# Designing a nanobody against 7,8-dihydroneopterin aldolase

The nanobody covers a mostly helical surface of 7,8-dihydroneopterin aldolase from Thermoclostridium stercorarium, where charged and polar side chains lie among hydrophobic ones.

Target sequence: MLKIKLNNMQFYGYHGVLPEEKKLGQIFQVDVVVYISEECIKNDNLENTVNYVEIYNIVKNEIENQRYNLIEFLAERIAEKIHSFYSKPITRIIVRIRKPSAPINGILDYAEVEVDKNYG

Starting nanobody: QVQLVESGGGLAKPGGSLRLSCVATGTISKILAMGWYRQAPGKDRELVAEILRNGRIFYADSVKGRFTISRDDAKNAVYLQMSDLKSEDTAVYYCNIVSLPGYYPGGGLGDYWGQGTRVTVSS

Backbone model:
Amino acid sequence: MLKIKLNNMQFYGYHGVLPEEKKLGQIFQVDVVVYISEECIKNDNLENTVNYVEIYNIVKNEIENQRYNLIEFLAERIAEKIHSFYSKPITRIIVRIRKPSAPINGILDYAEVEVDKNYG
Amino acid sequence: QVQLVESGGGLAKPGGSLRLSCVATGTISKILAMGWYRQAPGKDRELVAEILRNGRIFYADSVKGRFTISRDDAKNAVYLQMSDLKSEDTAVYYCNIVSLPGYYPGGGLGDYWGQGTRVTVSS
Repeated sequence: MLKIKLNNMQFYGYHGVLPEEKKLGQIFQVDVVVYISEECIKNDNLENTVNYVEIYNIVKNEIENQRYNLIEFLAERIAEKIHSFYSKPITRIIVRIRKPSAPINGILDYAEVEVDKNYG
Repeated sequence: QVQLVESGGGLAKPGGSLRLSCVATGTISKILAMGWYRQAPGKDRELVAEILRNGRIFYADSVKGRFTISRDDAKNAVYLQMSDLKSEDTAVYYCNIVSLPGYYPGGGLGDYWGQGTRVTVSS
């Protein structure tokens, strides 16, 4: 089993339910872990593998060019789009999204959601 | 050169129906997703419906049960059947197709957008 990890990707986006989130935006921090079946690594062939640059660009597009109310839904959409690209080699995707500037009346470092999707 | 051409918009009464069509004027390979977005005046663009490469479909809660997305892979076309239209459905509707960019670094996803087709629902 092979894992590809993209750690702490950072983008500016406008996701959230609150007016200030929609108007002002904030930084979102994203982790993606992709699990790949070992069958796909038998050959040194670029067409049979998962390209982390393409994963990065999928995440970038969803954070920067979409607007969702709930970051758990955003994480779900990211996972589904990655899997639809690479459905055969990918067996599991984990997406974590952090809001370090979450507008919560309280003190914490960040809010984080994680989706963990199994595809077989 | 790829262009997306939307059609089927127009004026409808509440409870009415419209069918939107979007056809690519060229070849798009390795399509990830095809979908419809809408933008009402003074509001942000929102996803209405999307069909992924693997056939999985998403609908926004506001249109679930009223709108149906479908596609024709041979024509690189996507359709939105809109039924039981409400005034809240008034917006410019945009077709979107996203494709795989290739294997080399520096490329991004192919992200194609139509110019939009206006839908107005008024009594």

Numbering runs sequentially along each chain, without an antibody numbering scheme. All structures and outcomes here are computed, and none has been measured in an experiment. Each variant carries substitutions in the nanobody and is compared with the working design, the best one so far.

## 1. Is binding lost with R56→K + L100→M?

Result: No, a gain is predicted, and this becomes the working design. In CDR2, K56 preserves arginine's salt bridge to target E80. In CDR3, M100 keeps leucine's packing on target E54 and F85 and also reaches I58. Methionine's flexible chain may fit better, though neither substitution is tested alone.

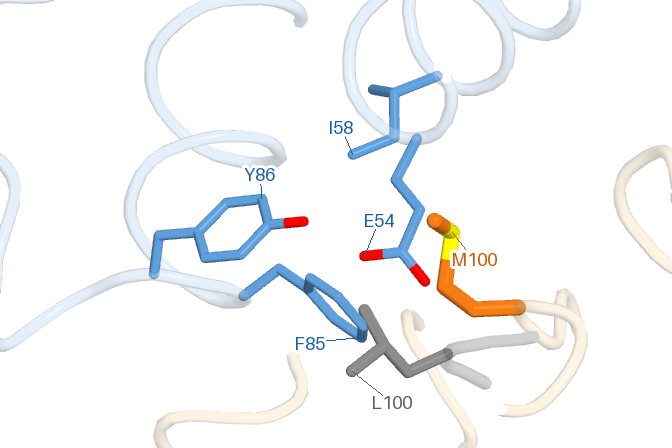
L100→M beside target E54, I58 and F85, with the old side chain gray, the new one orange and target residues blue. Here and below, any dashes link polar atoms that lie close in one sampled model; the discussion ignores those that don't recur across predictions.

## 2. Does the K30→W + E50→V variant retain less affinity than the working design?

Result: Yes, far less is predicted, and no reliable binding pose emerges. K30 in CDR1 normally rests on target F85, while E50 in CDR2 forms salt bridges with target R77 and K81. Valine cannot pair with those charges, although the bulky tryptophan could also contribute.

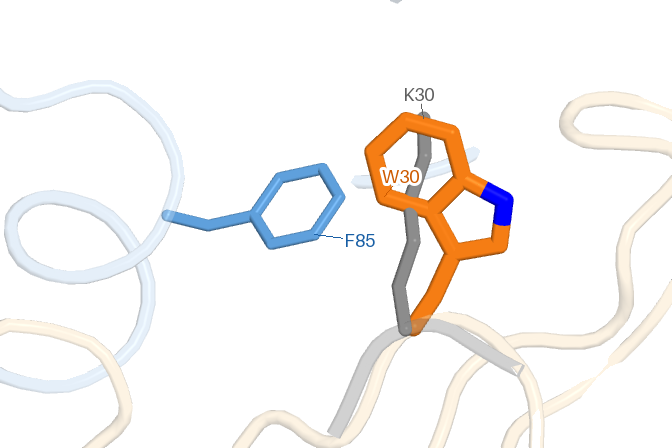
K30→W near target F85, overlaid on the earlier design's pose.

## 3. Does the L52→I + N54→L variant enhance binding?

Result: No, it reduces predicted binding. In CDR2, I52 keeps leucine's contacts with target E80 and K81 but loses S84. L54 still touches that serine, and the nanobody's R53 gains a hydrogen bond to its backbone. Isoleucine's branching may fit poorly, or position 54 may need a polar group.

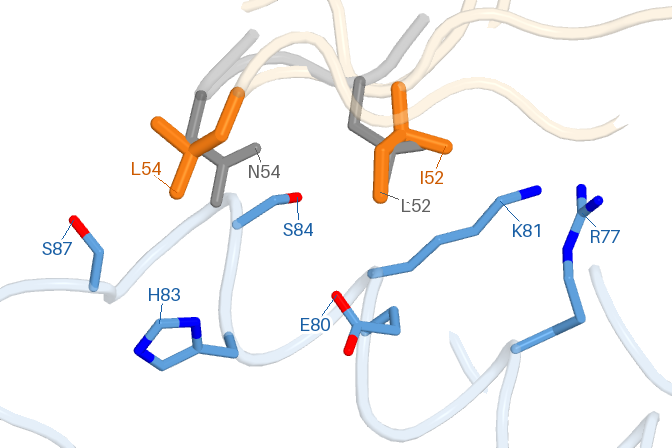
L52→I + N54→L beside target E80, K81 and S84.

## 4. Does E50→L + R53→V help or hurt?

Result: It hurts predicted binding badly, leaving no dependable pose. Leucine cannot make E50's salt bridges to target R77 and K81, and valine replaces a CDR2 arginine that lies against target F85. Both hydrophobic replacements of E50 accompany an unresolved complex, suggesting its charge matters, though each has a companion substitution.

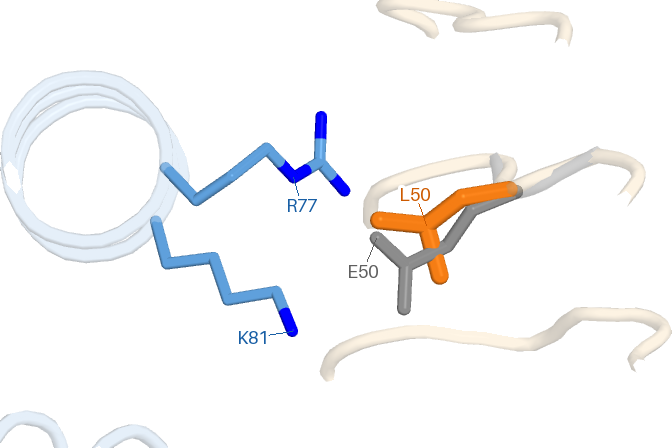
E50→L near target R77 and K81, overlaid on the earlier design's pose.

## 5. What happens to binding when the nanobody carries F58→Y + L109→H?

Result: Binding is expected to stay about level, so the working design stands. Y58 in CDR2 covers target F73 and R77 as phenylalanine does. H109 in CDR3 keeps leucine's contacts with target N57 and N61 and adds a hydrogen bond to the N57 backbone, without evident net benefit.

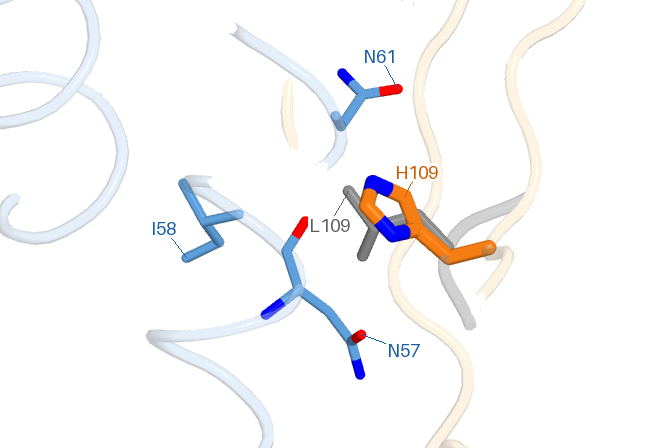
L109→H beside target N57, I58 and N61.

## 6. Is L109→V something I'd regret ordering?

Result: No, it improves predicted binding and joins the working design. Valine touches target N57 and N61 just as leucine does, so the contacts do not explain the gain. A smaller side chain may simply sit more easily against this helix.

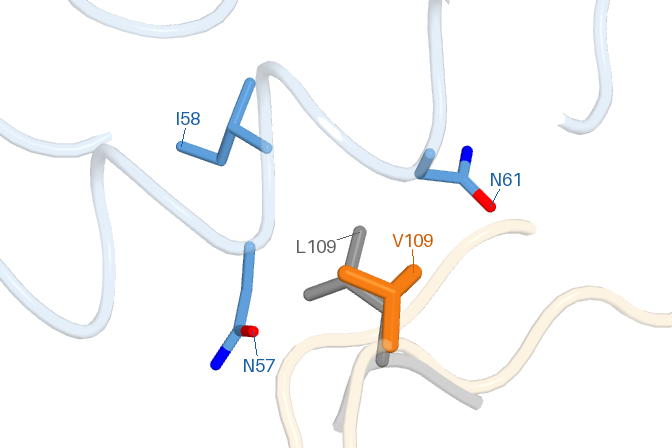
L109→V beside target N57, I58 and N61.

## 7. Is binding lost with Y103→L?

Result: No, it is roughly preserved in the prediction, and tyrosine stays. This CDR3 ring packs against target L46, E47 and N51, whereas leucine only grazes N51 and E54. That packing apparently contributes little.

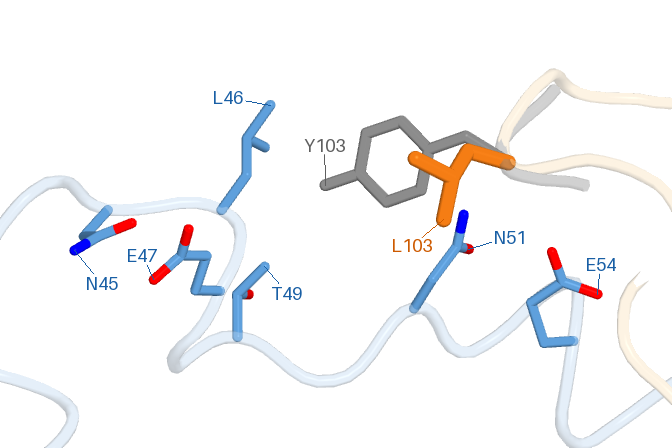
Y103→L near target L46, E47, N51 and E54.

## 8. Does the K30→R + L32→I variant retain less affinity than the working design?

Result: No, it is predicted to hold more, and both CDR1 substitutions carry forward. R30 stays on target F85 and adds a salt bridge to E54. I32 keeps target K81 and F85 but gives up I58, while the nanobody's M100 picks up target N57. The new charge pair is a plausible, unisolated cause.

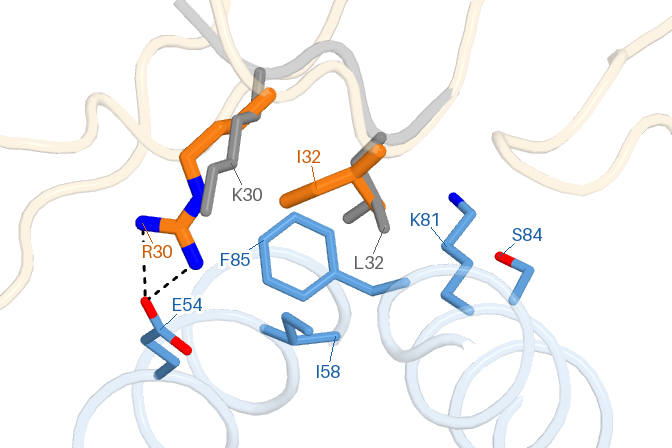
K30→R + L32→I beside target E54, I58, K81 and F85.

## 9. Does the I32→L + L52→W variant enhance binding?

Result: No, it sharply reduces predicted binding. L32 regains target I58, and W52 adds target R77 to leucine's contacts, but framework D44 loses its salt bridge to target K22. Since earlier working designs accommodate L32, the likelier problem is a tryptophan large enough to shift the nanobody's fit.

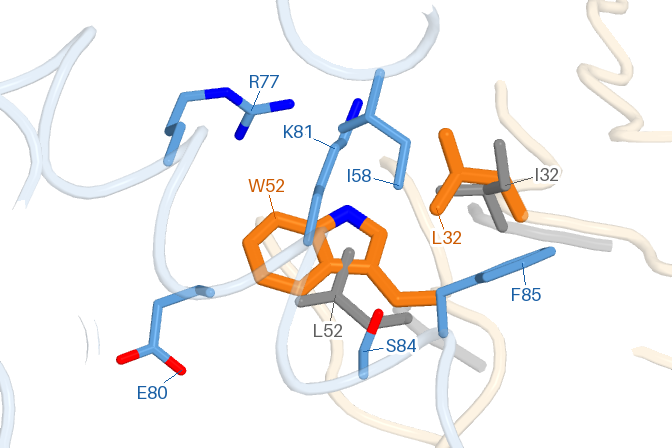
I32→L + L52→W beside target I58, R77, E80, K81, S84 and F85.

## 10. Does R53→M help or hurt?

Result: It hurts, with a large predicted loss. Arginine's packing on target F85 disappears, and M53 instead makes a backbone hydrogen bond to target S84. This lone substitution points to a need for arginine, perhaps because its flat, charged tip suits an aromatic neighbor.

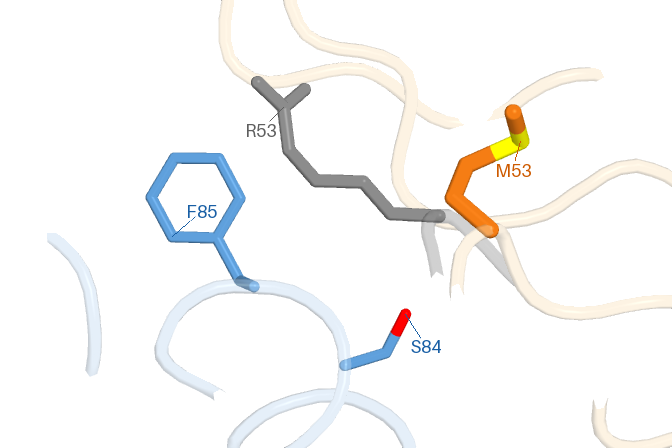
R53→M beside target S84 and F85.

## 11. What happens to binding when the nanobody carries M100→Q + G108→N?

Result: Predicted binding deteriorates steeply. Q100 keeps target E54 and F85 and hydrogen-bonds to the E54 backbone, but loses methionine's contacts with N57 and I58. Its polar amide may suit this partly hydrophobic patch poorly. N108 in CDR3, like glycine, barely reaches the target, though it could alter the loop's shape.

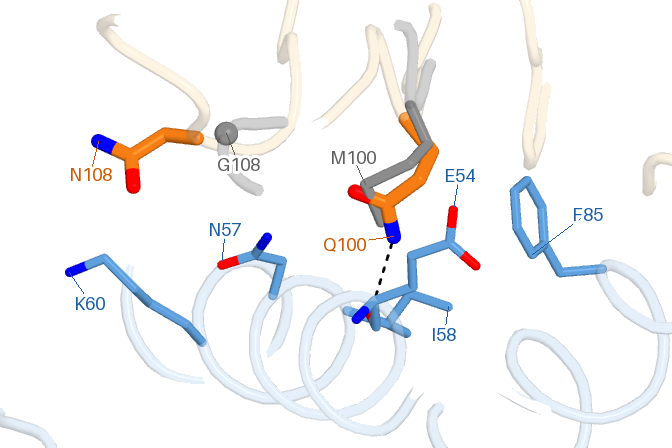
M100→Q + G108→N near target E54, N57, I58, K60 and F85.

## 12. Is L52→I + M100→K something I'd regret ordering?

Result: Probably; predicted binding gets much worse. I52 again loses target S84. K100 forms a salt bridge with target E54 but leaves N57 and I58, and the nanobody's R30 loses both E54 and F85. The two positive side chains may compete for one glutamate. Framework contacts also shift, with D44 trading target K22 for R67 and Y37 bonding to target R77.

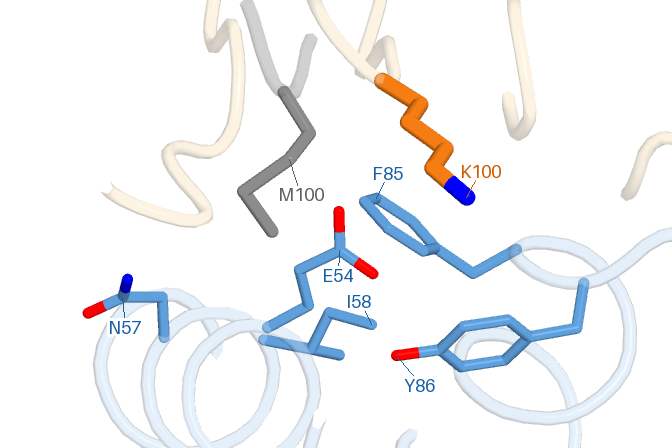
M100→K beside target E54, N57, I58 and F85.

## 13. Is binding lost with M100→K + G108→Q?

Result: Yes, predicted binding declines heavily. K100 now touches only target F85, and Q108 merely brushes target N57. The nanobody's R30 and R53 come off target F85, and its I32 comes off target K81. All the polar replacements of M100 accompany large losses, suggesting a hydrophobic requirement, although none is isolated.

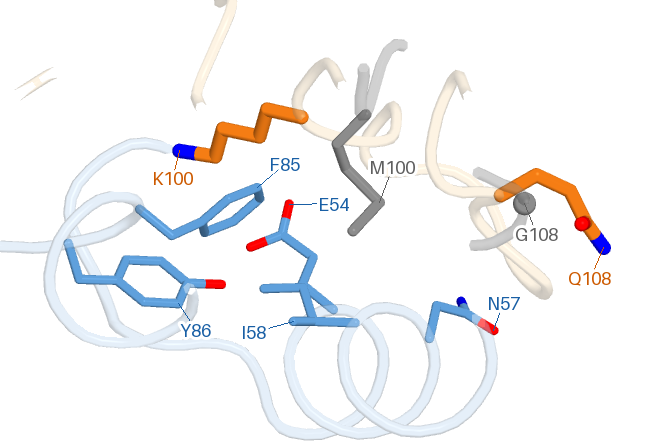
M100→K + G108→Q near target E54, N57, I58 and F85.

## 14. Does the G107→Y + G108→Y variant retain less affinity than the working design?

Result: No, it retains about the same predicted affinity, and the glycines stay. Both barely meet target N57. Y107 lies against target N51, V53 and E54, Y108 finds no lasting partner, and the nanobody's M100 loses target N57. This stretch of CDR3 seems to tolerate bulk without profiting from it.

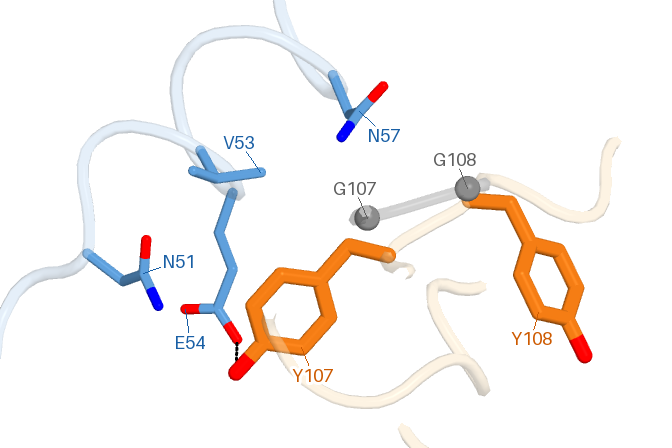
G107→Y + G108→Y near target N51, V53, E54 and N57.

## 15. Does the R30→K + L52→G variant enhance binding?

Result: No, it greatly reduces predicted binding. K30 retains arginine's salt bridge to target E54 and its contact with F85. G52 abandons target E80 and K81 and scarcely reaches S84, so the missing leucine side chain is the likelier cause.

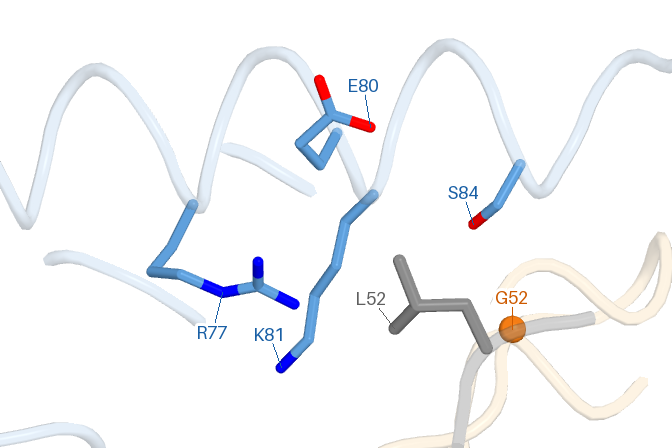
L52→G beside target E80, K81 and S84.

## 16. Does I32→P + V109→D help or hurt?

Result: It hurts predicted binding severely, and no credible pose is found. I32 normally packs on target K81 and F85, and V109 on target N57 and N61. Proline may distort CDR1, or aspartate may bring a charge with no partner; the two effects cannot be separated.

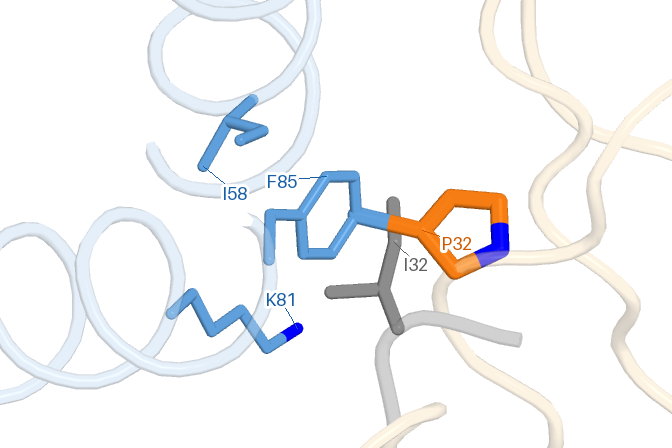
I32→P near target I58, K81 and F85.

## 17. What happens to binding when the nanobody carries I31→V + P101→I?

Result: Binding is expected to improve, and both substitutions enter the working design. Position 31 in CDR1 only skims target F85 before and after, position 101 in CDR3 has no steady partner either way, and the nanobody's M100 loses target N57. The contacts do not explain the gain, which may reflect loop shape.

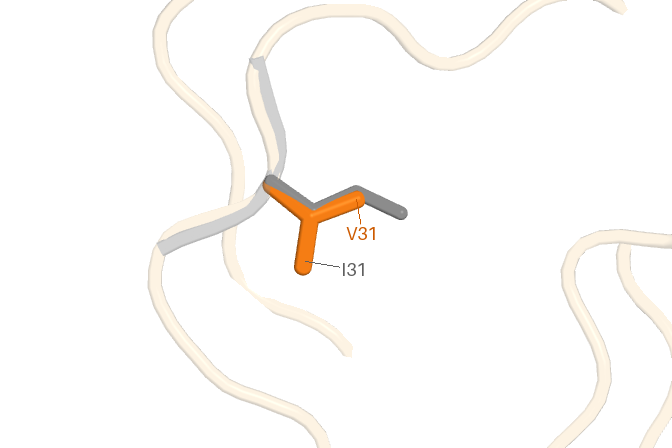
I31→V, with no target residue close enough to be drawn.

## 18. Is R30→N something I'd regret ordering?

Result: Probably; predicted binding gets worse. The short, neutral asparagine loses the salt bridge to target E54 and hardly touches F85, while the nanobody's N54 loses a hydrogen bond to target S84. New packing on target I58, K22 and F73 apparently cannot compensate, so R30 stays.

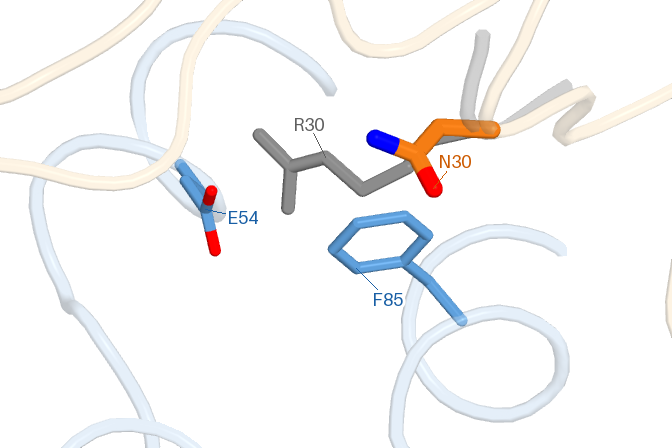
R30→N beside target E54 and F85.

## What this target wants from a binder

The best design is variant 17, predicted to bind far better than the start, with a confidently modelled interface. It carries K30→R + I31→V + L32→I + R56→K + L100→M + P101→I + L109→V.

Final nanobody: QVQLVESGGGLAKPGGSLRLSCVATGTISRVIAMGWYRQAPGKDRELVAEILRNGKIFYADSVKGRFTISRDDAKNAVYLQMSDLKSEDTAVYYCNIVSMIGYYPGGGVGDYWGQGTRVTVSS

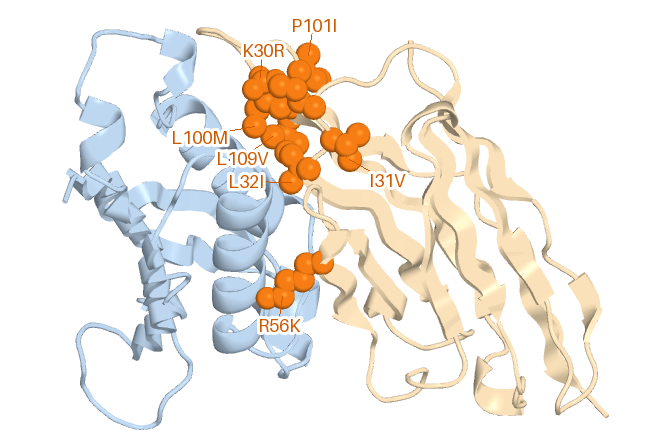
The final complex, with the target pale blue, the nanobody pale orange and side chains that differ from the start as orange spheres.

The predictions favor matching the target's charges: nanobody E50 against target R77 and K81, a positive residue at 56 against target E80, and a long positive residue at 30 against target E54. Around target F85, they favor nanobody R53, I32 and a hydrophobic residue at 100, where methionine also reaches target I58.

Size appears to matter too. Leucine is favored at nanobody position 52, against target E80, K81 and S84, and valine at 109, against target N57 and N61. The best design also keeps N54 hydrogen-bonded to target S84 and an aromatic ring at 58 over target F73 and R77.

The predictions argue against replacing R53 or shortening R30 to asparagine and, from paired substitutions only, against neutralizing E50, resizing L52, making position 100 polar, or combining P32 with D109. Extra contacts alone, such as those from tyrosine at 107, do not ensure better predicted binding.